The target was DNA-entry nuclease.

Target sequence: MRETKQRRKVLDENDRMDGITFDKLGRMNYHPDFHTNHKSRMSLDEIIYMCKYYEIDGPRTISFAIGRTEHTVMSKVYLLRKAGNFEKYKFMTDDEWLELIS

Starting nanobody (VHH) sequence, numbered sequentially: QVQLVESGGSLVQPGGSLRLSCAASGRTSFIYVTGWFRQAPGKEREFVAAINLLSGSTNYADSAKGRFTLSRDNTKNTVYLQMNSLKPDDTAVYYCAAARRAPTRRDAEFYDYWGQGTQVTVSS

In silico complex, binder last:
Amino acid sequence: MRETKQRRKVLDENDRMDGITFDKLGRMNYHPDFHTNHKSRMSLDEIIYMCKYYEIDGPRTISFAIGRTEHTVMSKVYLLRKAGNFEKYKFMTDDEWLELIS
Amino acid sequence: QVQLVESGGSLVQPGGSLRLSCAASGRTSFIYVTGWFRQAPGKEREFVAAINLLSGSTNYADSAKGRFTLSRDNTKNTVYLQMNSLKPDDTAVYYCAAARRAPTRRDAEFYDYWGQGTQVTVSS
């Protein structure tokens, strides 16, 4: 019996091209190959990455980077800005991050 | 500030298997992609495979697809490349590379840190 210890993320580049759809606003709908973290709690690593690069890369590129839909990315950025936390994560330094996780 | 050390390269017969390891040390907090490239004598360096450490998504070159598998040990800052069904054409120095950005990319310029390489030789 073939036993694959962890099958998540075994899909390759060709599999990621199949079944891609978009909503009326042009945002990519949920696709398991691209949005691997969908519906899970956003980790601190994801939040920091998103905040650091959202304004540079835009929501689609961020959605691929952290494995979440564009809608989720845009919604989270909105909430972080409303709470006043976006700039904290955007400008987090390597030293600040290391202190936080130590 | 980031050091990558590859290991596991060896001489094997066609059809054999090897597992390469890439261990990262130093300031690894903002490393988001780890990839493997290879270079055979007289050829250009080519992309083999990469993993996005934020999403877990993988990207395999056509030559690796179905034969090579990436995995990681989240607790050790280590990424593995399991290479099965090895062919003479797989003979190369294999380099681990890491990037401070995501998602994965195949172009070498994307990667910020490089290891020294490990030799894989497949000969009959």
């Amino acid at each position: 019996m073939r036993e694959t210890k962890q099958r998540r993320k075994v899909l390759d580049e060709n599999d990621r091209m199949d079944g891609i759809t978009f909503d009326k606003l042009g945002r990519m709908n949920y696709h398991p190959d691209f949005h691997t973290n969908h519906k899970s709690r956003m980790s601190l690593d994801e939040i920091i990455y998103m905040c650091k690069y959202y304004e540079i890369d835009g929501p689609r590129t961020i959605s691929f980077a952290i494995g979440r839909t564009e809608h989720t990315v845009m919604s989270k950025v909105y909430l972080l800005r409303k709470a006043g936390n976006f700039e904290k994560y955007k400008f987090m330094t390597d030293d600040e991050w290391l202190e936080l996780i130590s | 500030q980031v050091q990558l050390v590859e290991s596991g390269g060896s001489l094997v017969q066609p059809g054999g298997s090897l597992r390469l390891s890439c261990a990262a040390s130093g300031r690894t907090s903002f490393i988001y992609v780890t990839g493997w490239f290879r270079q055979a004598p007289g050829k250009e360096r080519e992309f083999v495979a990469a993993i996005n450490l934020l999403s877990g998504s993988t990207n395999y070159a056509d030559s690796a697809k179905g034969r090579f598998t990436l995995s990681r040990d989240n607790t050790k800052n280590t990424v593995y490349l399991q290479m099965n069904s090895l062919k003479p054409d797989d003979t190369a120095v294999y380099y681990c590379a890491a990037a401070r950005r995501a998602p994965t990319r195949r172009d070498a310029e994307f990667y910020d840190y490089w290891g020294q390489g490990t030799q894989v030789t497949v000969s009959s």

All structures and binding outcomes described here were computed rather than measured.

## Round 1: N52L+R106K

Our calculations indicated that N52L+R106K strongly disfavored complex formation. Binder Asn52 in CDR2 had hydrogen-bonded to the backbone of target Ala65, which a leucine side chain cannot do, and neighboring contacts rearranged. Neither residue at CDR3 position 106 engaged the target steadily, making N52L the likelier cause. The starting design remained the running best.

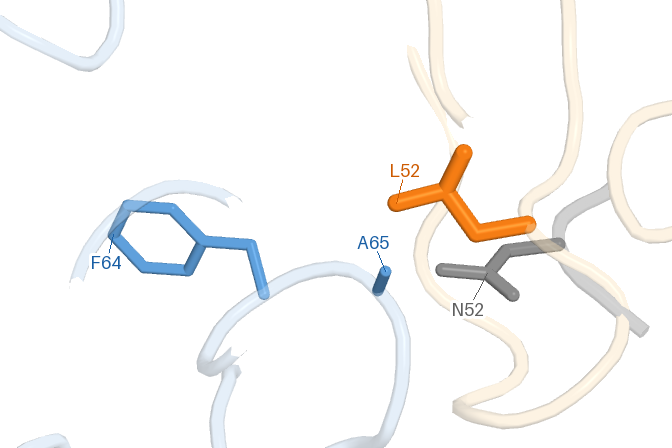
N52L near target Phe64 and Ala65, with the old side chain gray, the new one orange and target residues blue. In every panel, a dashed line is a polar contact in that particular model; only those that persist from model to model count as bonds in the text.

## Round 2: S55F

The S55F variant was predicted to bind far worse and was discarded. Ser55 in CDR2 had formed a backbone hydrogen bond with target Thr36, whereas the variant could not be docked reliably. A bulky ring probably did not fit beside this target loop.

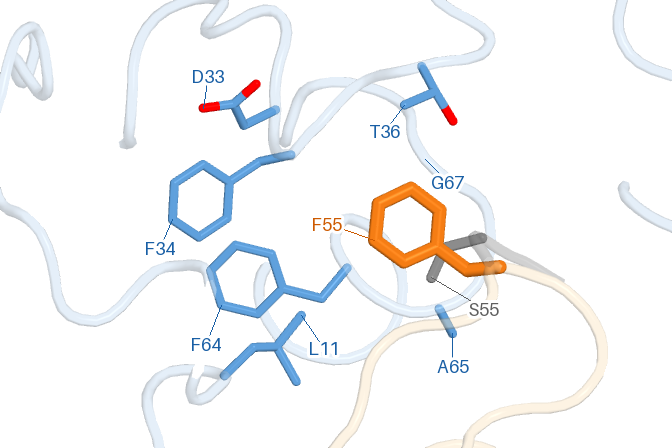
S55F near target Thr36, Phe64 and Ala65.

## Round 3: Y32L+A102V

When Y32L+A102V was introduced, the computed verdict was severe impairment, and the pair was dropped. Tyr32 (CDR1) and Ala102 (CDR3) had both rested against target Tyr49, with Ala102 also hydrogen-bonding to it through the backbone. No dependable complex emerged, so the two effects could not be separated.

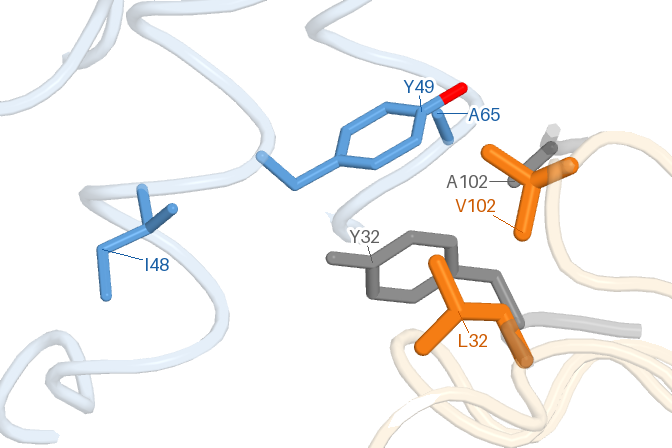
Y32L+A102V near target Ile48, Tyr49 and Ala65.

## Round 4: S29D

Under S29D, predicted binding was essentially unaffected. This CDR1 position exchanged contact with target Trp97 for Leu98 and Ile101, and binder Asn52 gained a hydrogen bond to the backbone of target Phe64. These nonpolar neighbors offered aspartate no complementary charge, perhaps limiting any benefit. Ser29 was retained.

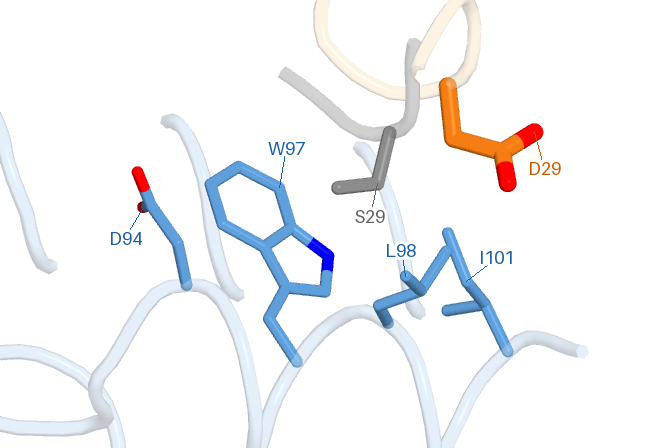
S29D near target Trp97, Leu98 and Ile101.

## Round 5: F30I+S55N

With F30I+S55N, the modelled hold on the target loosened greatly, and neither mutation was kept. Phe30 in CDR1 had lain against target Lys52, Thr93, Asp94 and Trp97, but isoleucine made no lasting contact. Asn55 preserved the bond to target Thr36 and added another to the Phe64 backbone, so extra hydrogen bonding did not ensure a better outcome.

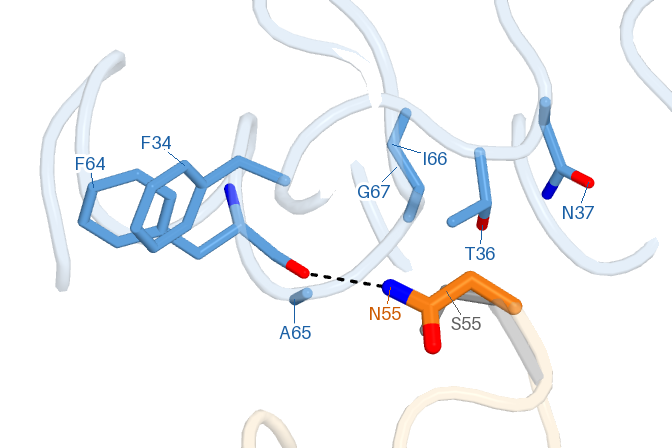
S55N near target Thr36, Phe64 and Gly67.

## Round 6: S29P+S57T

Calculations indicated that S29P+S57T favored complex formation, and this variant became the running best. Pro29 extended serine's contact with target Trp97 to Asp94 and Leu98, and its ring may have stiffened CDR1. In CDR2, Thr57 settled against target Thr36, which serine had only grazed. Binder Arg27 lost its salt bridge to target Asp95. Neither mutation was tested alone.

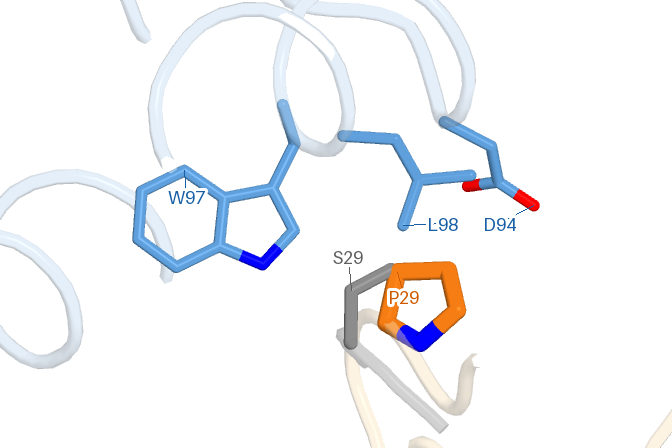
S29P near target Asp94, Trp97 and Leu98.

## Round 7: P29N+R101W

The P29N+R101W variant was expected to bind much worse and was set aside. It removed both the proline lying against the target's Trp97 helix and the CDR3 arginine that contacted target Tyr53 and paired with Asp57. Either loss might explain why no reliable binding mode was found.

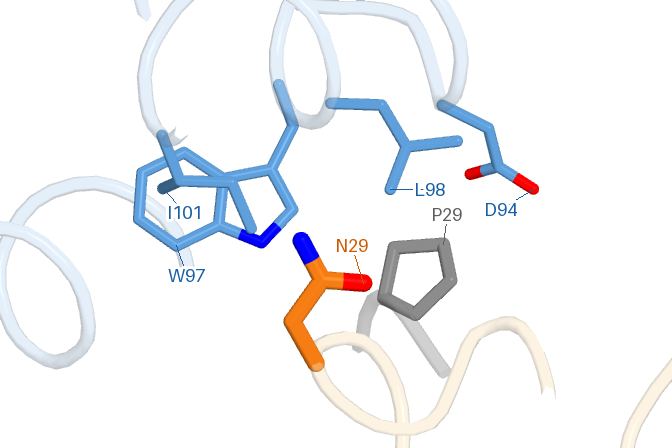
P29N, laid onto the earlier design's pose, near target Asp94, Trp97 and Leu98.

## Round 8: F30L+R100P

On introducing F30L+R100P, the predicted verdict was improvement, giving a new running best. Leu30 covered less surface than phenylalanine, contacting target Asp94 and Leu98. Pro100 in CDR3 gave up arginine's salt bridge to Asp94 and only skimmed target Tyr49 and Tyr53. Elsewhere, binder Arg27 regained target Asp95, Pro29 moved from target Trp97 to Ile101, and Asn52 bonded to the target's Phe64 backbone. The gain may have reflected this reseating of the loops.

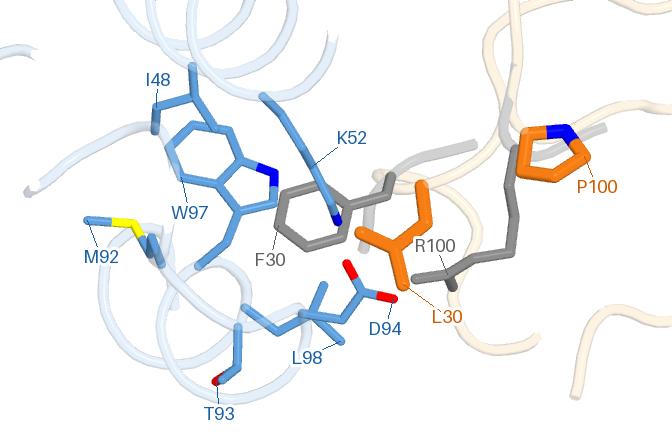
F30L+R100P near target Asp94, Trp97 and Leu98.

## Round 9: R27I+L54V

Under R27I+L54V, computed binding was far worse, and the running best stood. Isoleucine could not reproduce the salt bridge from CDR1 to target Asp95, and valine shortened the CDR2 side chain nestled among target Tyr49, Ala65 and Ile66. The resulting complex was too uncertain to interpret.

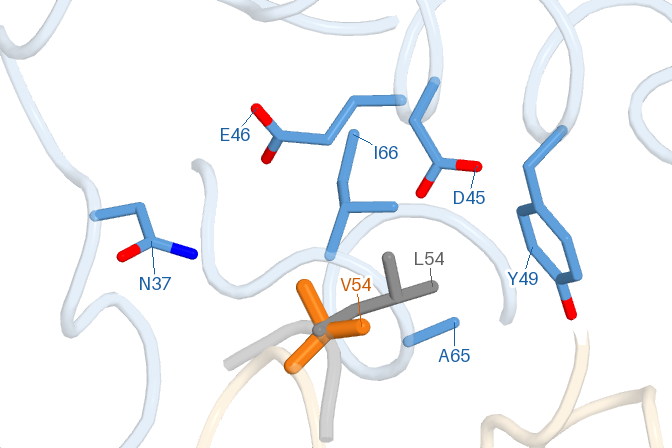
L54V near target Tyr49, Ala65 and Ile66.

## Round 10: L54T+R101A

With L54T+R101A, the predicted hold weakened sharply, and both mutations were dropped. Threonine put a shorter, polar group into a largely hydrophobic site, while alanine removed the charge facing target Asp57. Both were plausible liabilities, but no credible pose was available to distinguish them.

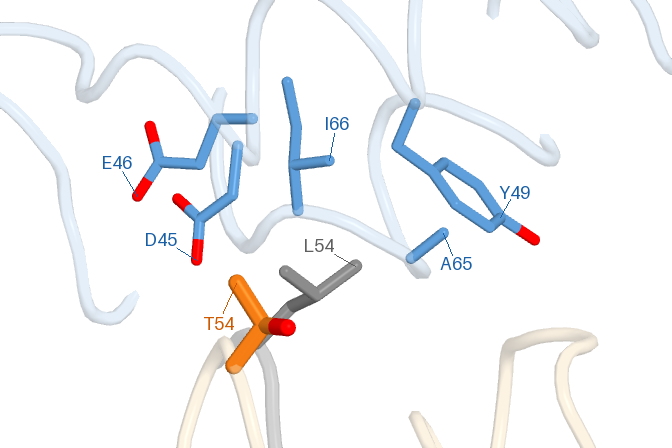
L54T, laid onto the earlier design's pose, near target Tyr49, Ala65 and Ile66.

## Round 11: L30R+A102Y

Our calculations indicated that L30R+A102Y disfavored complex formation, so it was not adopted. Arg30 formed a salt bridge with target Asp94 but approached the like charge of target Lys52. Tyr102 kept its backbone bond to target Tyr49 and additionally reached Thr61 and Phe64. The binder shifted, and Pro29 left target Leu98 and Ile101, suggesting that the larger side chains displaced useful contacts.

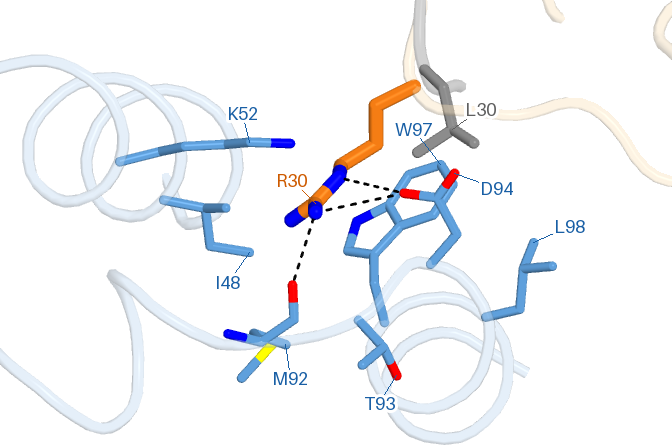
L30R near target Lys52, Met92 and Asp94.

## Round 12: Y32K

The Y32K variant was predicted to bind better and became the running best. Tyr32 had simply leaned on target Tyr49. Lysine preserved that contact, reached Trp97 and formed a salt bridge with Asp45, while binder Leu30 also met Trp97. Lysine probably suited this site because its hydrocarbon stem could lie along aromatic rings while its amine paired with the acid.

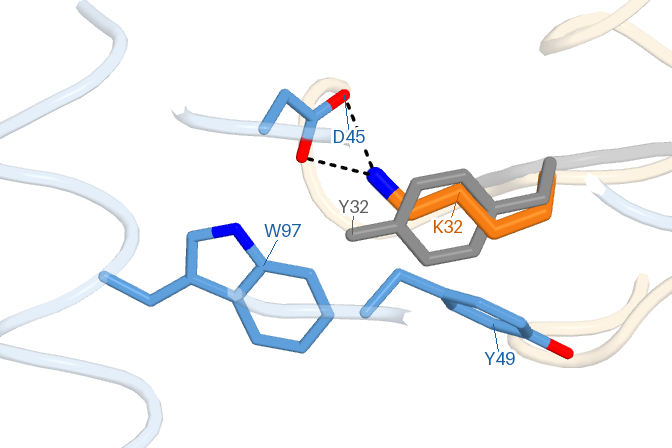
Y32K near target Asp45, Tyr49 and Trp97.

## Round 13: L30S+L54I

When L30S+L54I was introduced, the computed verdict was no appreciable change. Ser30 retained only a glancing contact with target Leu98. Ile54 kept the backbone bond to target Asn37 and contact with Ile66, but lost Tyr49 and Ala65. The contacts did not explain this tolerance. Both leucines were retained.

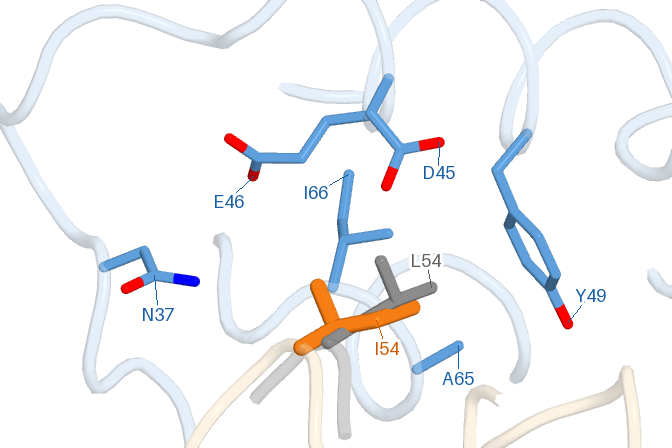
L54I near target Asn37, Tyr49 and Ile66.

## Round 14: P29T+R101H

Under P29T+R101H, modelled binding was much worse, and the variant was discarded. Thr29 merely brushed target Leu98 and Ile101, where proline had sat closely. His101 still met target Tyr53 but lacked the Asp57 salt bridge, consistent with its shorter, mostly neutral side chain. The binder also shifted, losing contacts with target Phe64 and Ala65.

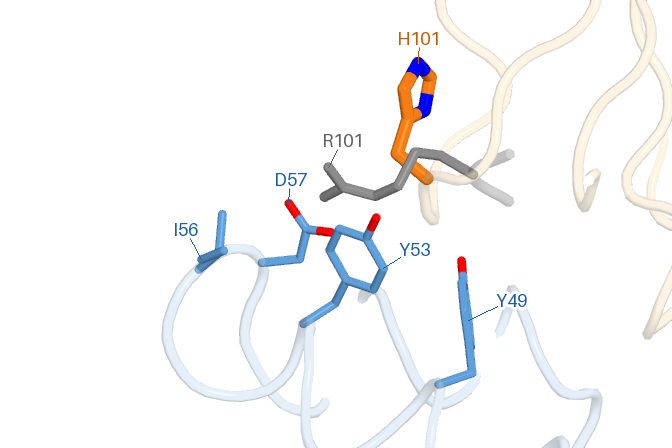
R101H near target Tyr53 and Asp57.

## Round 15: T58I

With T58I, the predicted hold was about the same, and Thr58 was kept. This CDR2 threonine had only grazed target Asn14, and isoleucine found no stable partner, suggesting a peripheral position.

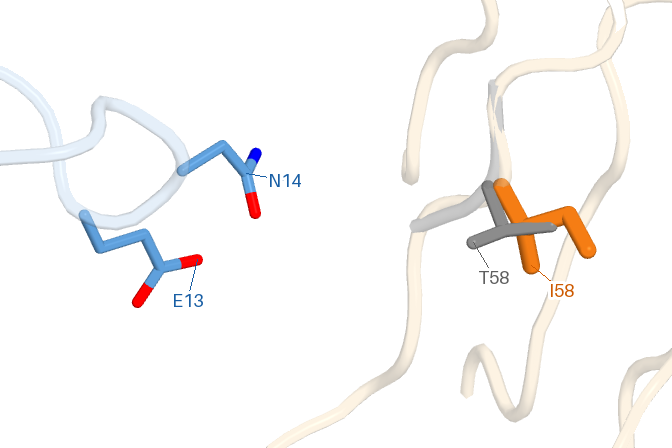
T58I near target Glu13 and Asn14.

## Round 16: K32R+S55I

Calculations indicated that K32R+S55I strongly disfavored complex formation, leaving the running best unchanged. Arg32 maintained the salt bridge to target Asp45 but lost Trp97. Ile55 contacted target Ile66 and Gly67, while the backbone bonds from binder positions 55 and 54 to target Thr36 and Asn37 disappeared. Added bulk may have pushed CDR2 off this loop, although K32R could also have contributed.

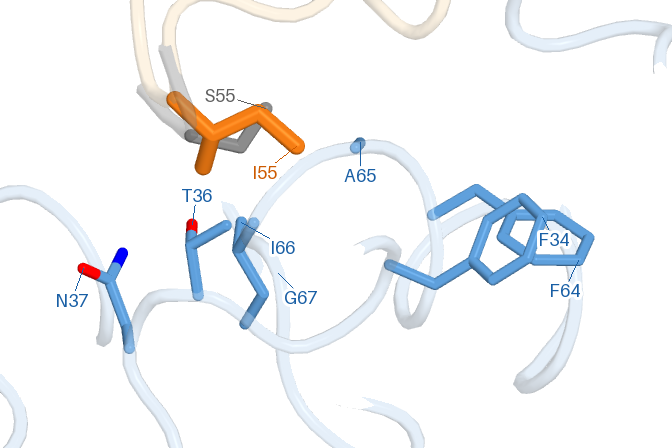
S55I near target Thr36, Asn37, Ile66 and Gly67.

## Round 17: L54Y+R101Y

The L54Y+R101Y variant was predicted to bind far worse and was not kept. Tyrosine may have crowded the site between target Tyr49 and Ile66, and at binder position 101 it supplied no charge for target Asp57. Without a trustworthy pose, both explanations remained tentative.

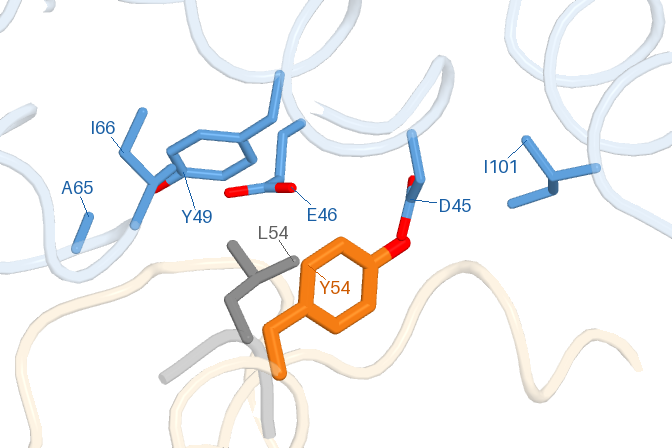
L54Y, laid onto the earlier design's pose, near target Tyr49, Ala65 and Ile66.

## Final design and target preferences

The best design overall came from round 12 and carried S29P+F30L+Y32K+S57T+R100P. It was predicted to bind far better than the starting design, with a confidently modelled interface.

Final sequence: QVQLVESGGSLVQPGGSLRLSCAASGRTPLIKVTGWFRQAPGKEREFVAAINLLSGTTNYADSAKGRFTLSRDNTKNTVYLQMNSLKPDDTAVYYCAAAPRAPTRRDAEFYDYWGQGTQVTVSS

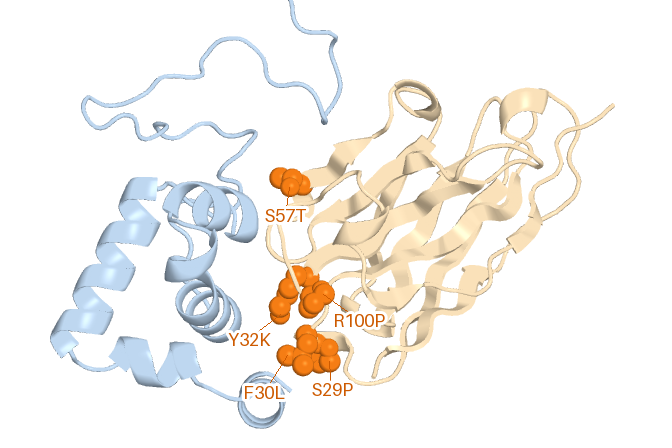
The final complex, with the target pale blue, the binder pale orange and side chains differing from the start as orange spheres.

The predictions favored positive binder residues facing target acids: Arg27 at Asp95, Lys32 at Asp45 and Arg101 at Asp57. Only Lys32 was supported by a single mutation, although every pair replacing Arg101 fared far worse. The salt bridge from binder Arg100 was dispensable.

Nonpolar contact came from binder Pro29 and Leu30 along the target helix bearing Trp97, Leu98 and Ile101, and from Leu54, Ala102 and Pro103 around target Ala65. Binder Asn52 bonded to the target's Phe64 and Ala65 backbone, while Leu54 and Ser55 made backbone bonds to target Asn37 and Thr36, as did Asn59 and framework Tyr60 to target Asn14.

Overall, the predictions favored keeping asparagine at binder position 52, leucine or possibly isoleucine at 54, and small residues at 55 and 102. They argued most directly against bulk at 55 and, through paired mutations only, against an uncharged residue at 101 or a positive charge at 30, beside target Lys52.